A surface that mixes greasy side chains with charged ones sets a binder two tasks at once: to cover the nonpolar atoms, and to avoid burying charges without suitable partners. The site considered here, on an archaeal VapC family toxin from a type II toxin-antitoxin system, is such a surface. It is mostly helical, with leucine, valine and isoleucine lying among lysines and acidic residues.

The target sequence: MSKRKIEGIIDASTFYPLLKKVGKSAASLLTRLAILDLTKYELGNVIWKEHMLGLIDDWKNCIENWSKIIEEMQTYSIKIQHLKYVENIAIERNLTFYDASYIYVSEANNLKLITLDEDMLNKCKNSISLDKFLIEHP

The starting binder, a nanobody: EVQLVESGGGLVQPGGSLTLSCAASGSTSDINIMAWYRQAPGKKRELVAGISIDGVISYMDSVKGRFTISRDNAKNSVYLQMNSLRAEDTAVYYCAAIILILGYRVYWGQGTLVTVSS

Predicted complex (target, then binder):
Amino acid sequence: MSKRKIEGIIDASTFYPLLKKVGKSAASLLTRLAILDLTKYELGNVIWKEHMLGLIDDWKNCIENWSKIIEEMQTYSIKIQHLKYVENIAIERNLTFYDASYIYVSEANNLKLITLDEDMLNKCKNSISLDKFLIEHP
Amino acid sequence: EVQLVESGGGLVQPGGSLTLSCAASGSTSDINIMAWYRQAPGKKRELVAGISIDGVISYMDSVKGRFTISRDNAKNSVYLQMNSLRAEDTAVYYCAAIILILGYRVYWGQGTLVTVSS
């Protein structure tokens, strides 16, 4: 089968709220997007934090449902040989290494970076908010 | 289900103005984005302008400064004010509504023709 065309990479700041809104009925959107392997750790941490704050009653169901969605999405990772390039982005643009990893993958693969994070929107030329992405790519 | 009805299209001279309207009906409470796209003969459908419920706006470059999108959330309606019209703006203009709540869905109107000609 031919490879699906990926239109953008989505960070956790955007992906978590999106998952809560769309649930399982978003395959036509989510198959157009990729995540980082980092994203699953970020998502797990958000679920934990929201459970501790009393914002999620059934964290097991959240994990189960979202794992099925993530399993179907293309995932990128940072390799050892990429570390210096990611570090350079983090230092030069004054970002965490984690945020710089999204920028590196976005720029290296010529993908839009879909983010709600204002720092990312200001510091990555390829970045775009979710609403603008959906308006431009319905 | 959501239905979209466009109005305001017609024939106008170069340099003229038109206002397009799109009213949504049906299950409208969850509409996140309303937008205008256009398709000229032999061309792909392209974005003209879009606006989200939170006020995020996008315009294609060729219409910036000439077209203004606005939205009335109480009436579930979106408007496109088109000024300084050019022959290149001739197209069928389609309204779209994008819903994210409980699933990703895009609804399209039937289109309204705008002809810019002397």

All structures and binding effects described here come from computational prediction, not from experiment. Numbering runs sequentially along each chain rather than following an antibody scheme, and residues belong to the nanobody unless marked as the target's.

At the start, CDR1 and CDR2 meet the target between D131 and E136, while CDR3 runs along target K21, V22 and S25 and reaches target L134. Each candidate is built from the best design so far, the incumbent, and compared with it.

## Candidate 1: positions 102 and 106

With L to P at position 102 and V to T at position 106, the nanobody is predicted to bind far more weakly. In the incumbent, L102 in CDR3 forms a main-chain hydrogen bond with target K21, and V106 only grazes target P138. Proline lacks an amide hydrogen and restricts the backbone, so it may disturb this pairing, but the candidate has no reliable modelled position in which to check. The starting design stays.

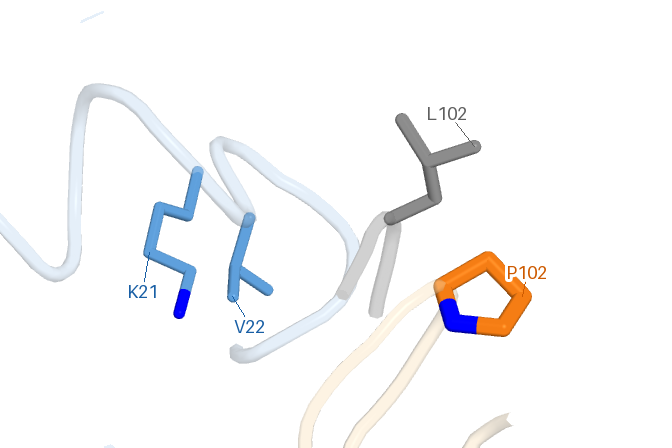
L to P at position 102 beside target K21 and V22, with the old side chain gray, the new one orange and target residues blue. Only one of the repeated predictions is pictured each time, with dashes for its possible hydrogen bonds; a bond that most other predictions lack is treated as absent in the text.

## Candidate 2: positions 33 and 102

The substitutions are I to V at position 33 and L to I at position 102, and the result is predicted to bind much more weakly. I33 in CDR1 rests against target D131, L134 and I135. Valine might fill that space less well, and isoleucine branches close to the backbone that pairs with target K21. No dependable complex emerges, so the large cost of such conservative changes remains unexplained. Neither is kept.

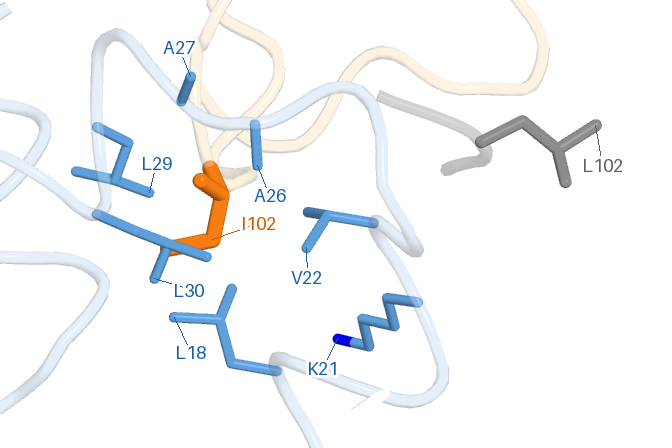
L to I at position 102, overlaid on the incumbent's pose near target L18, K21, V22 and A26.

## Candidate 3: positions 54 and 102

Combining D to S at position 54 with L to G at position 102 gives a design predicted to bind more tightly. D54 in CDR2 holds a negative charge close to target D131, whereas serine is neutral and hydrogen bonds to that carboxylate. G102 keeps the main-chain bond to target K21, which evidently needs no side chain.

I101 loses its packing against target K21, and Y104 its backbone bond to target S25. Relief of charge repulsion plausibly outweighs those losses, although glycine may also contribute. This candidate becomes the incumbent.

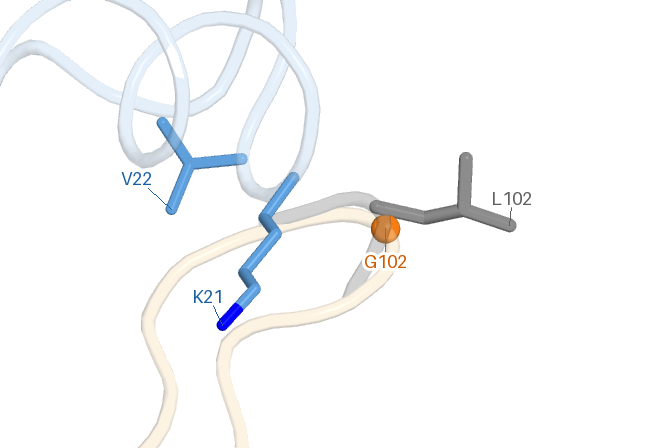
L to G at position 102, with target K21 and V22.

## Candidate 4: positions 52 and 99

This candidate carries S to R at position 52 and I to D at position 99, and is predicted to bind far more weakly. S52 nestles against target D131 and hydrogen bonds to it, while I99 has no consistent target contact. Arginine complements an aspartate in charge but may be too long for this spot, and D99 could unsettle CDR3. With the candidate's placement uncertain, both explanations are conjecture. The incumbent holds.

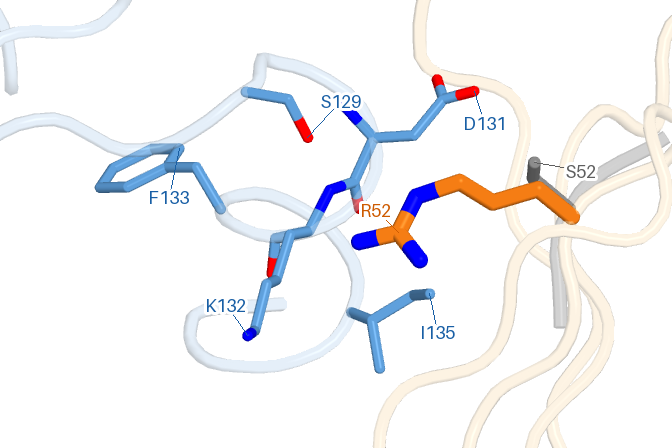
S to R at position 52, overlaid on the incumbent's pose near target S129, D131 and K132.

## Candidate 5: positions 58 and 101

After S to A at position 58 and I to V at position 101, the nanobody is predicted to bind more tightly. A58 gives up serine's hydrogen bond to target E136, but still lies against target K132 and now meets target I135. V101 settles against target K21, which I101 only brushes in the incumbent. Hydrogen bonds at a surface compete with water, so trading one for nonpolar contact may pay. Both substitutions pass into the new incumbent, their separate shares unknown.

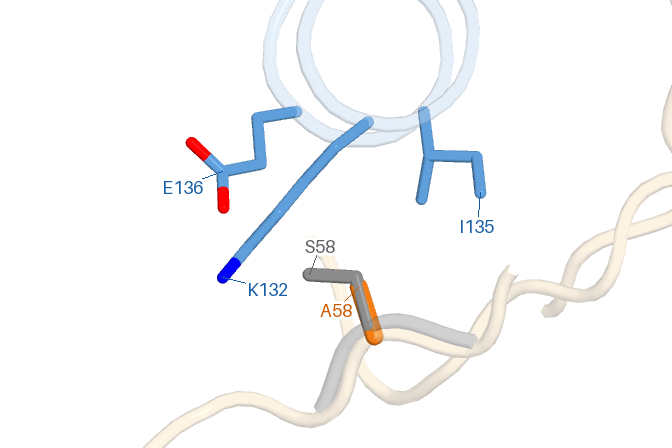
S to A at position 58, with target K132, I135 and E136.

## Candidate 6: positions 99 and 101

I to T at position 99, together with V to I at position 101, yields a candidate predicted to bind more weakly. The substituted residues behave much as before: position 99 makes no lasting target contact, and position 101 still touches target K21. However, G102 and G103 lose their main-chain bonds to target K21 and V22. This suggests that side chains can matter by shaping the neighbouring loop. The incumbent retains I99 and V101.

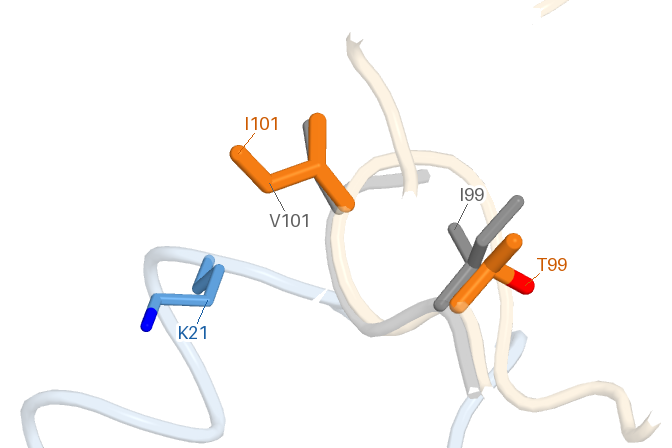
V to I at position 101 and I to T at position 99, with target K21.

## Candidate 7: positions 50 and 103

Here G to L at position 50 accompanies G to D at position 103, and predicted binding is much weaker. G50 lies just within reach of target I135, and G103 pairs its backbone with that of target V22. Glycine fits spaces and backbone shapes that other residues cannot, so either replacement could cause crowding or strain. The candidate cannot be placed with confidence and is set aside.

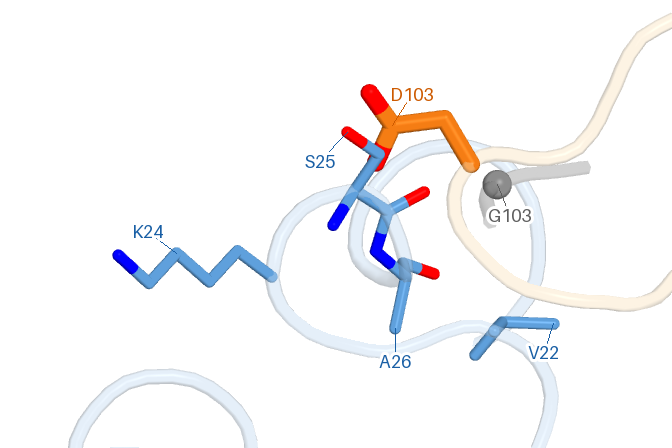
G to D at position 103, overlaid on the incumbent's pose near target V22, K24, S25 and A26.

## Candidate 8: positions 51 and 52

A design with I to L at position 51 and S to L at position 52 is predicted to bind far more weakly. I51 has only marginal contact with target I135, whereas S52 bonds directly to target D131. Leucine at 52 would put a bulky hydrocarbon beside that charge, making it the likelier cause, though there is no trustworthy structure to confirm this. The incumbent is unchanged.

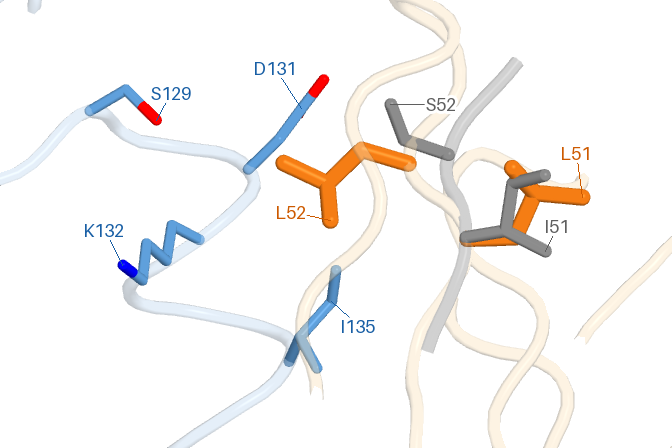
S to L at position 52 and I to L at position 51, overlaid on the incumbent's pose near target D131, K132 and I135.

## Candidate 9: positions 50 and 100

G to Y at position 50 and L to W at position 100 produce a nanobody predicted to bind much more weakly. In the incumbent, L100 sits among target L18, K21, V22 and L134, bridging two stretches of the target chain. The candidate docks differently, with W100 against target Y16 and P17, and Y50 against target L55. The original interface probably lacks room for one or both rings, and neither is carried forward.

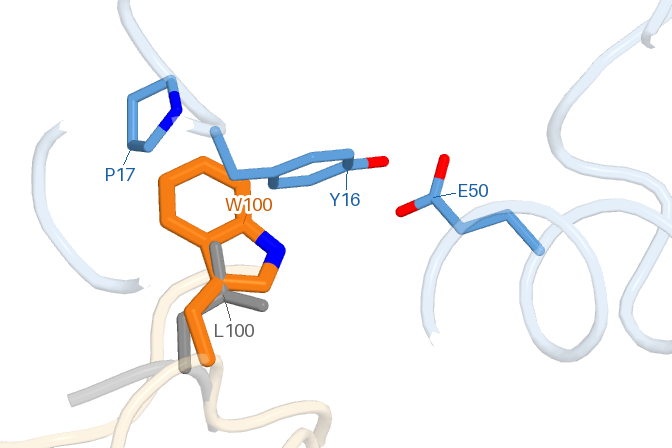
L to W at position 100 near target Y16, P17 and E50, with the incumbent overlaid on the new pose.

## Candidate 10: positions 54 and 100

When S to Y at position 54 is paired with L to E at position 100, predicted binding weakens sharply. Tyrosine is probably too long to reproduce the bond from S54 to target D131, and glutamate would bring a charge into the largely nonpolar surroundings of L100. No convincing bound arrangement is found, and the incumbent stands.

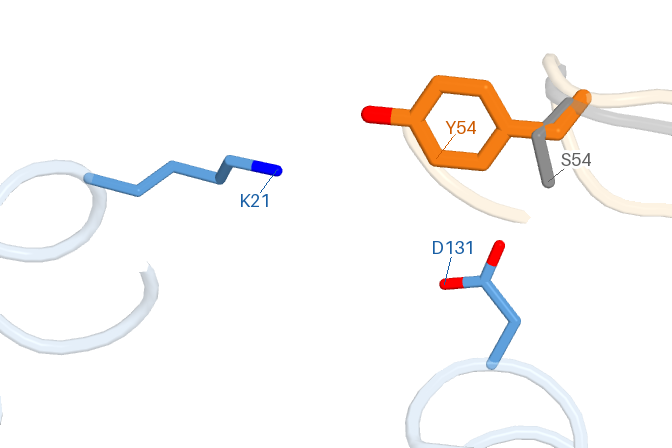
S to Y at position 54, overlaid on the incumbent's pose near target K21 and D131.

## Candidate 11: positions 32 and 101

With N to H at position 32 and V to E at position 101, the design is predicted to bind more tightly. H32 preserves asparagine's hydrogen bond to target D131 and adds packing against it. E101 lies against target K21 as valine does; their opposite charges may help, although no salt bridge is seen. Nearby, Y104 regains its backbone bond to target S25 and loses contact with target L134. Either substitution could account for the gain, and both enter the new incumbent.

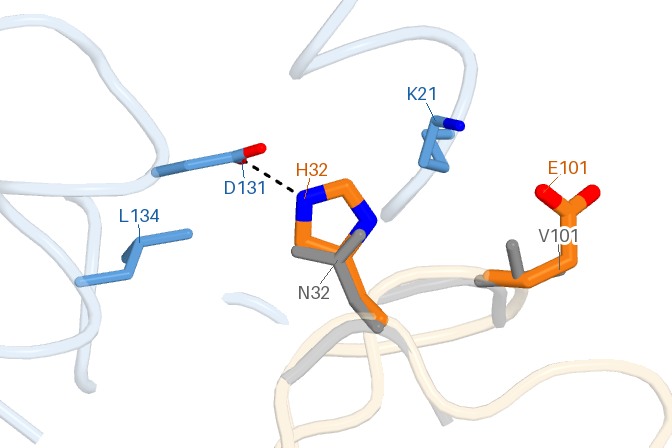
N to H at position 32 and V to E at position 101, with target K21, D131 and L134.

## Candidate 12: positions 52 and 54

The candidate bearing S to T at position 52 and S to R at position 54 is predicted to bind more weakly. Both serines hydrogen bond to target D131. T52 touches it without bonding, and R54 finds no stable partner despite its positive charge. H32, I33 and V56 also stop packing against target D131. A new contact between V106 and target P138 apparently cannot offset this loosening, so the serines stay.

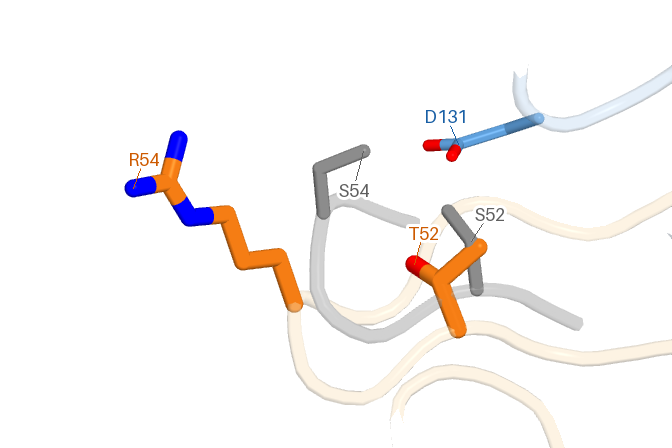
S to T at position 52 and S to R at position 54, with target D131.

## Candidate 13: positions 50 and 104

G to Y at position 50 comes with Y to R at position 104, and the nanobody is predicted to bind far more weakly. Y104 covers target A26 and L29, a nonpolar patch that would seem ill suited to arginine. Tyrosine at 50 may again crowd the approach to target I135. The modelled complex is too uncertain to separate these effects, and the incumbent remains.

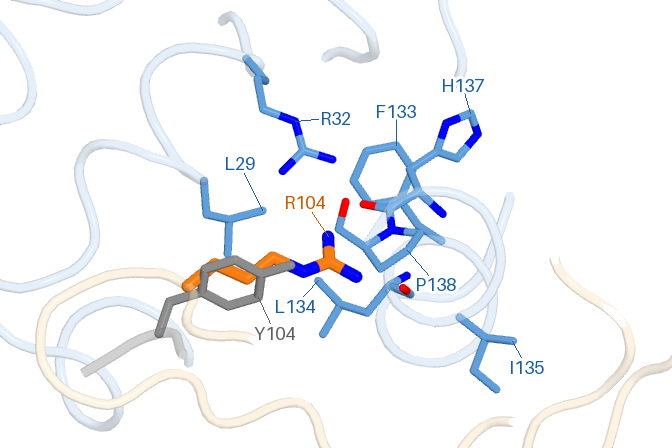
Y to R at position 104, overlaid on the incumbent's pose near target L29, R32 and L134.

## Candidate 14: positions 52 and 103

Making S to N at position 52 and G to D at position 103 leaves predicted binding much weaker. N52 still hydrogen bonds to target D131, but S54 and V56 lose their hold on that residue, and A58 parts from target K132. D103 touches target S25 and lacks glycine's backbone bond to target V22. Although Y104 and V106 gain contacts with target L134 and P138 respectively, the larger residues appear to disrupt the fit of both loops. Both are dropped.

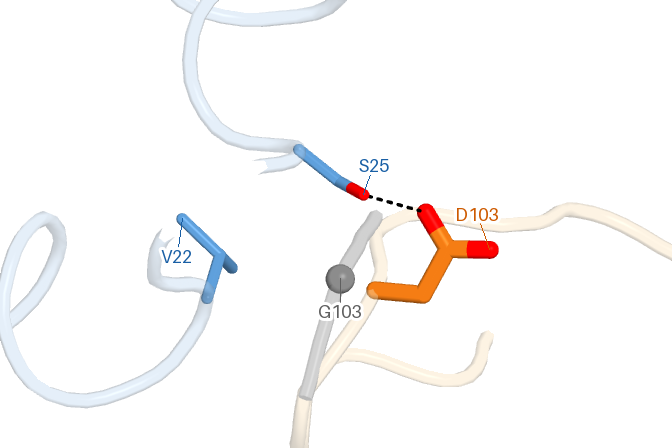
G to D at position 103, with target V22 and S25.

## Candidate 15: positions 33 and 58

I to Y at position 33 plus A to E at position 58 gives a design predicted to bind far more weakly. The nanobody shifts on the target. Y33 keeps target D131 and I135 but loses target L134, while E58 exchanges packing against target K132 and I135 for a hydrogen bond to target S129. Framework Y37 switches its hydrogen bond from the backbone of target I135 to target E136. Added bulk may force this displacement, and the incumbent is kept.

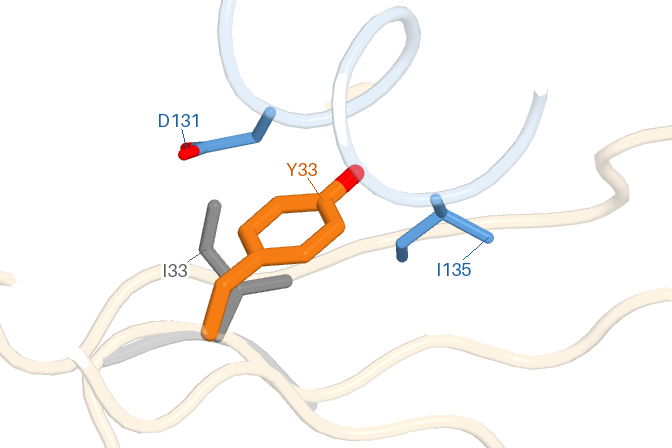
I to Y at position 33 near target D131 and I135, with the incumbent overlaid on the new pose.

## Candidate 16: positions 52 and 104

Following S to H at position 52 and Y to M at position 104, the nanobody is predicted to bind much more weakly. Histidine can hydrogen bond, but its ring may not fit where serine meets target D131. Methionine remains nonpolar yet lacks the flat surface that tyrosine offers target A26 and L29. These are tentative readings, since no credible docking results. Neither substitution is adopted.

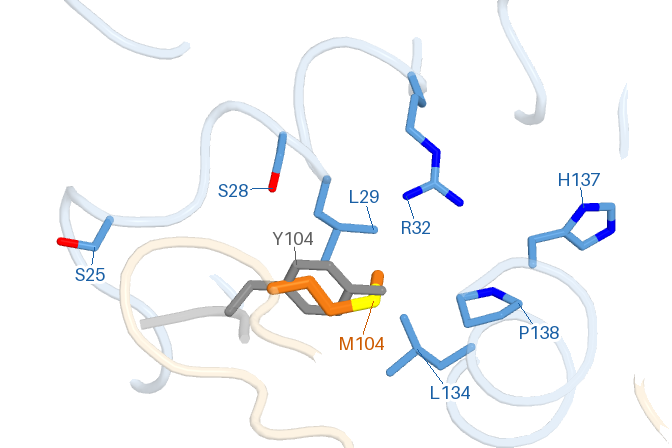
Y to M at position 104, overlaid on the incumbent's pose near target S25, L29 and L134.

## Candidate 17: positions 100 and 102

This design has L to Q at position 100 and G to E at position 102, and is predicted to bind far more weakly. Q100 still touches target K21 and V22 but no longer target L18 or L134. E102 merely skims target S25, and the backbone bonds from positions 102 and 103 disappear. Y104 picks up both target leucines and I98 meets target L134, seemingly too little compensation for a polar residue at 100 and an unpaired loop. The incumbent stays.

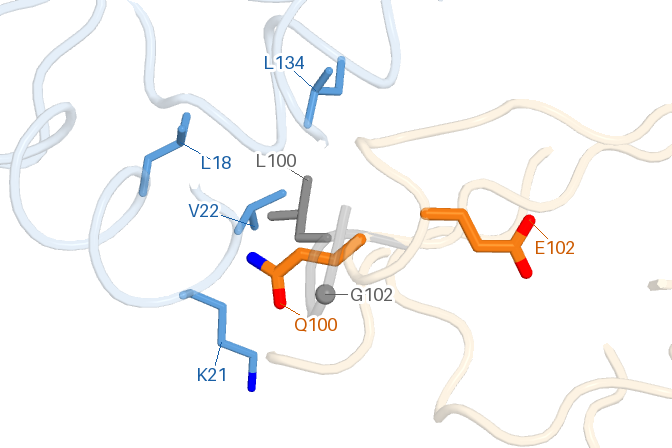
L to Q at position 100 and G to E at position 102, with target L18, K21, V22 and L134.

## The best design and what the predictions favor

Candidate 11 is the best overall and is predicted to bind far more tightly than the starting design. It differs from the start in carrying H32, S54, A58, E101 and G102.

Its sequence: EVQLVESGGGLVQPGGSLTLSCAASGSTSDIHIMAWYRQAPGKKRELVAGISISGVIAYMDSVKGRFTISRDNAKNSVYLQMNSLRAEDTAVYYCAAIILEGGYRVYWGQGTLVTVSS

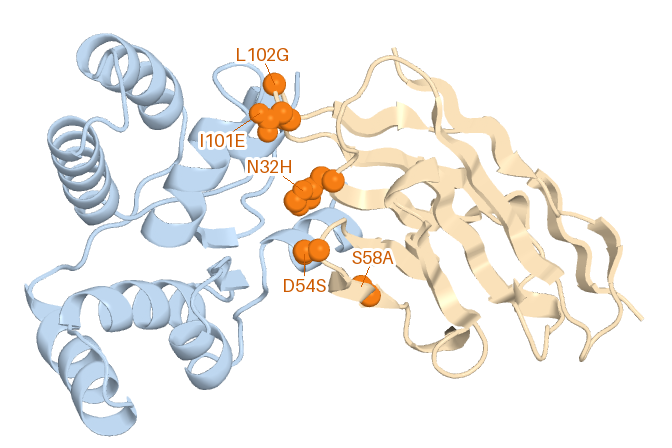
The whole final complex, with the target pale blue, the nanobody pale orange and side chains that differ from the start as orange spheres.

Because the substitutions come in pairs, preferences at single positions are inferences. Around target D131, the predictions favor hydrogen-bonding side chains that fit closely: histidine at 32 and small, neutral serines at 52 and 54. Every larger residue tried at 52 belongs to a candidate with weaker predicted binding. At 54, a negative charge appears unhelpful, and a positive one is no remedy.

On the nonpolar surfaces, they favor moderately sized aliphatic residues, with L100 among target L18, V22 and L134, and I33 against target L134 and I135. A small A58 meets target K132 and I135, aromatic Y104 covers target A26 and L29, and framework Y37 and L47 support the edge near target I135.

Along target K21 and V22, they favor a CDR3 that pairs through its backbone, with glycines at 102 and 103 and room for glutamate at 101. They argue against bulk at 50, oversized residues at 33 or 58, polar or very large side chains at 100, and changes that cost CDR3 its main-chain hydrogen bonds to target K21 and V22.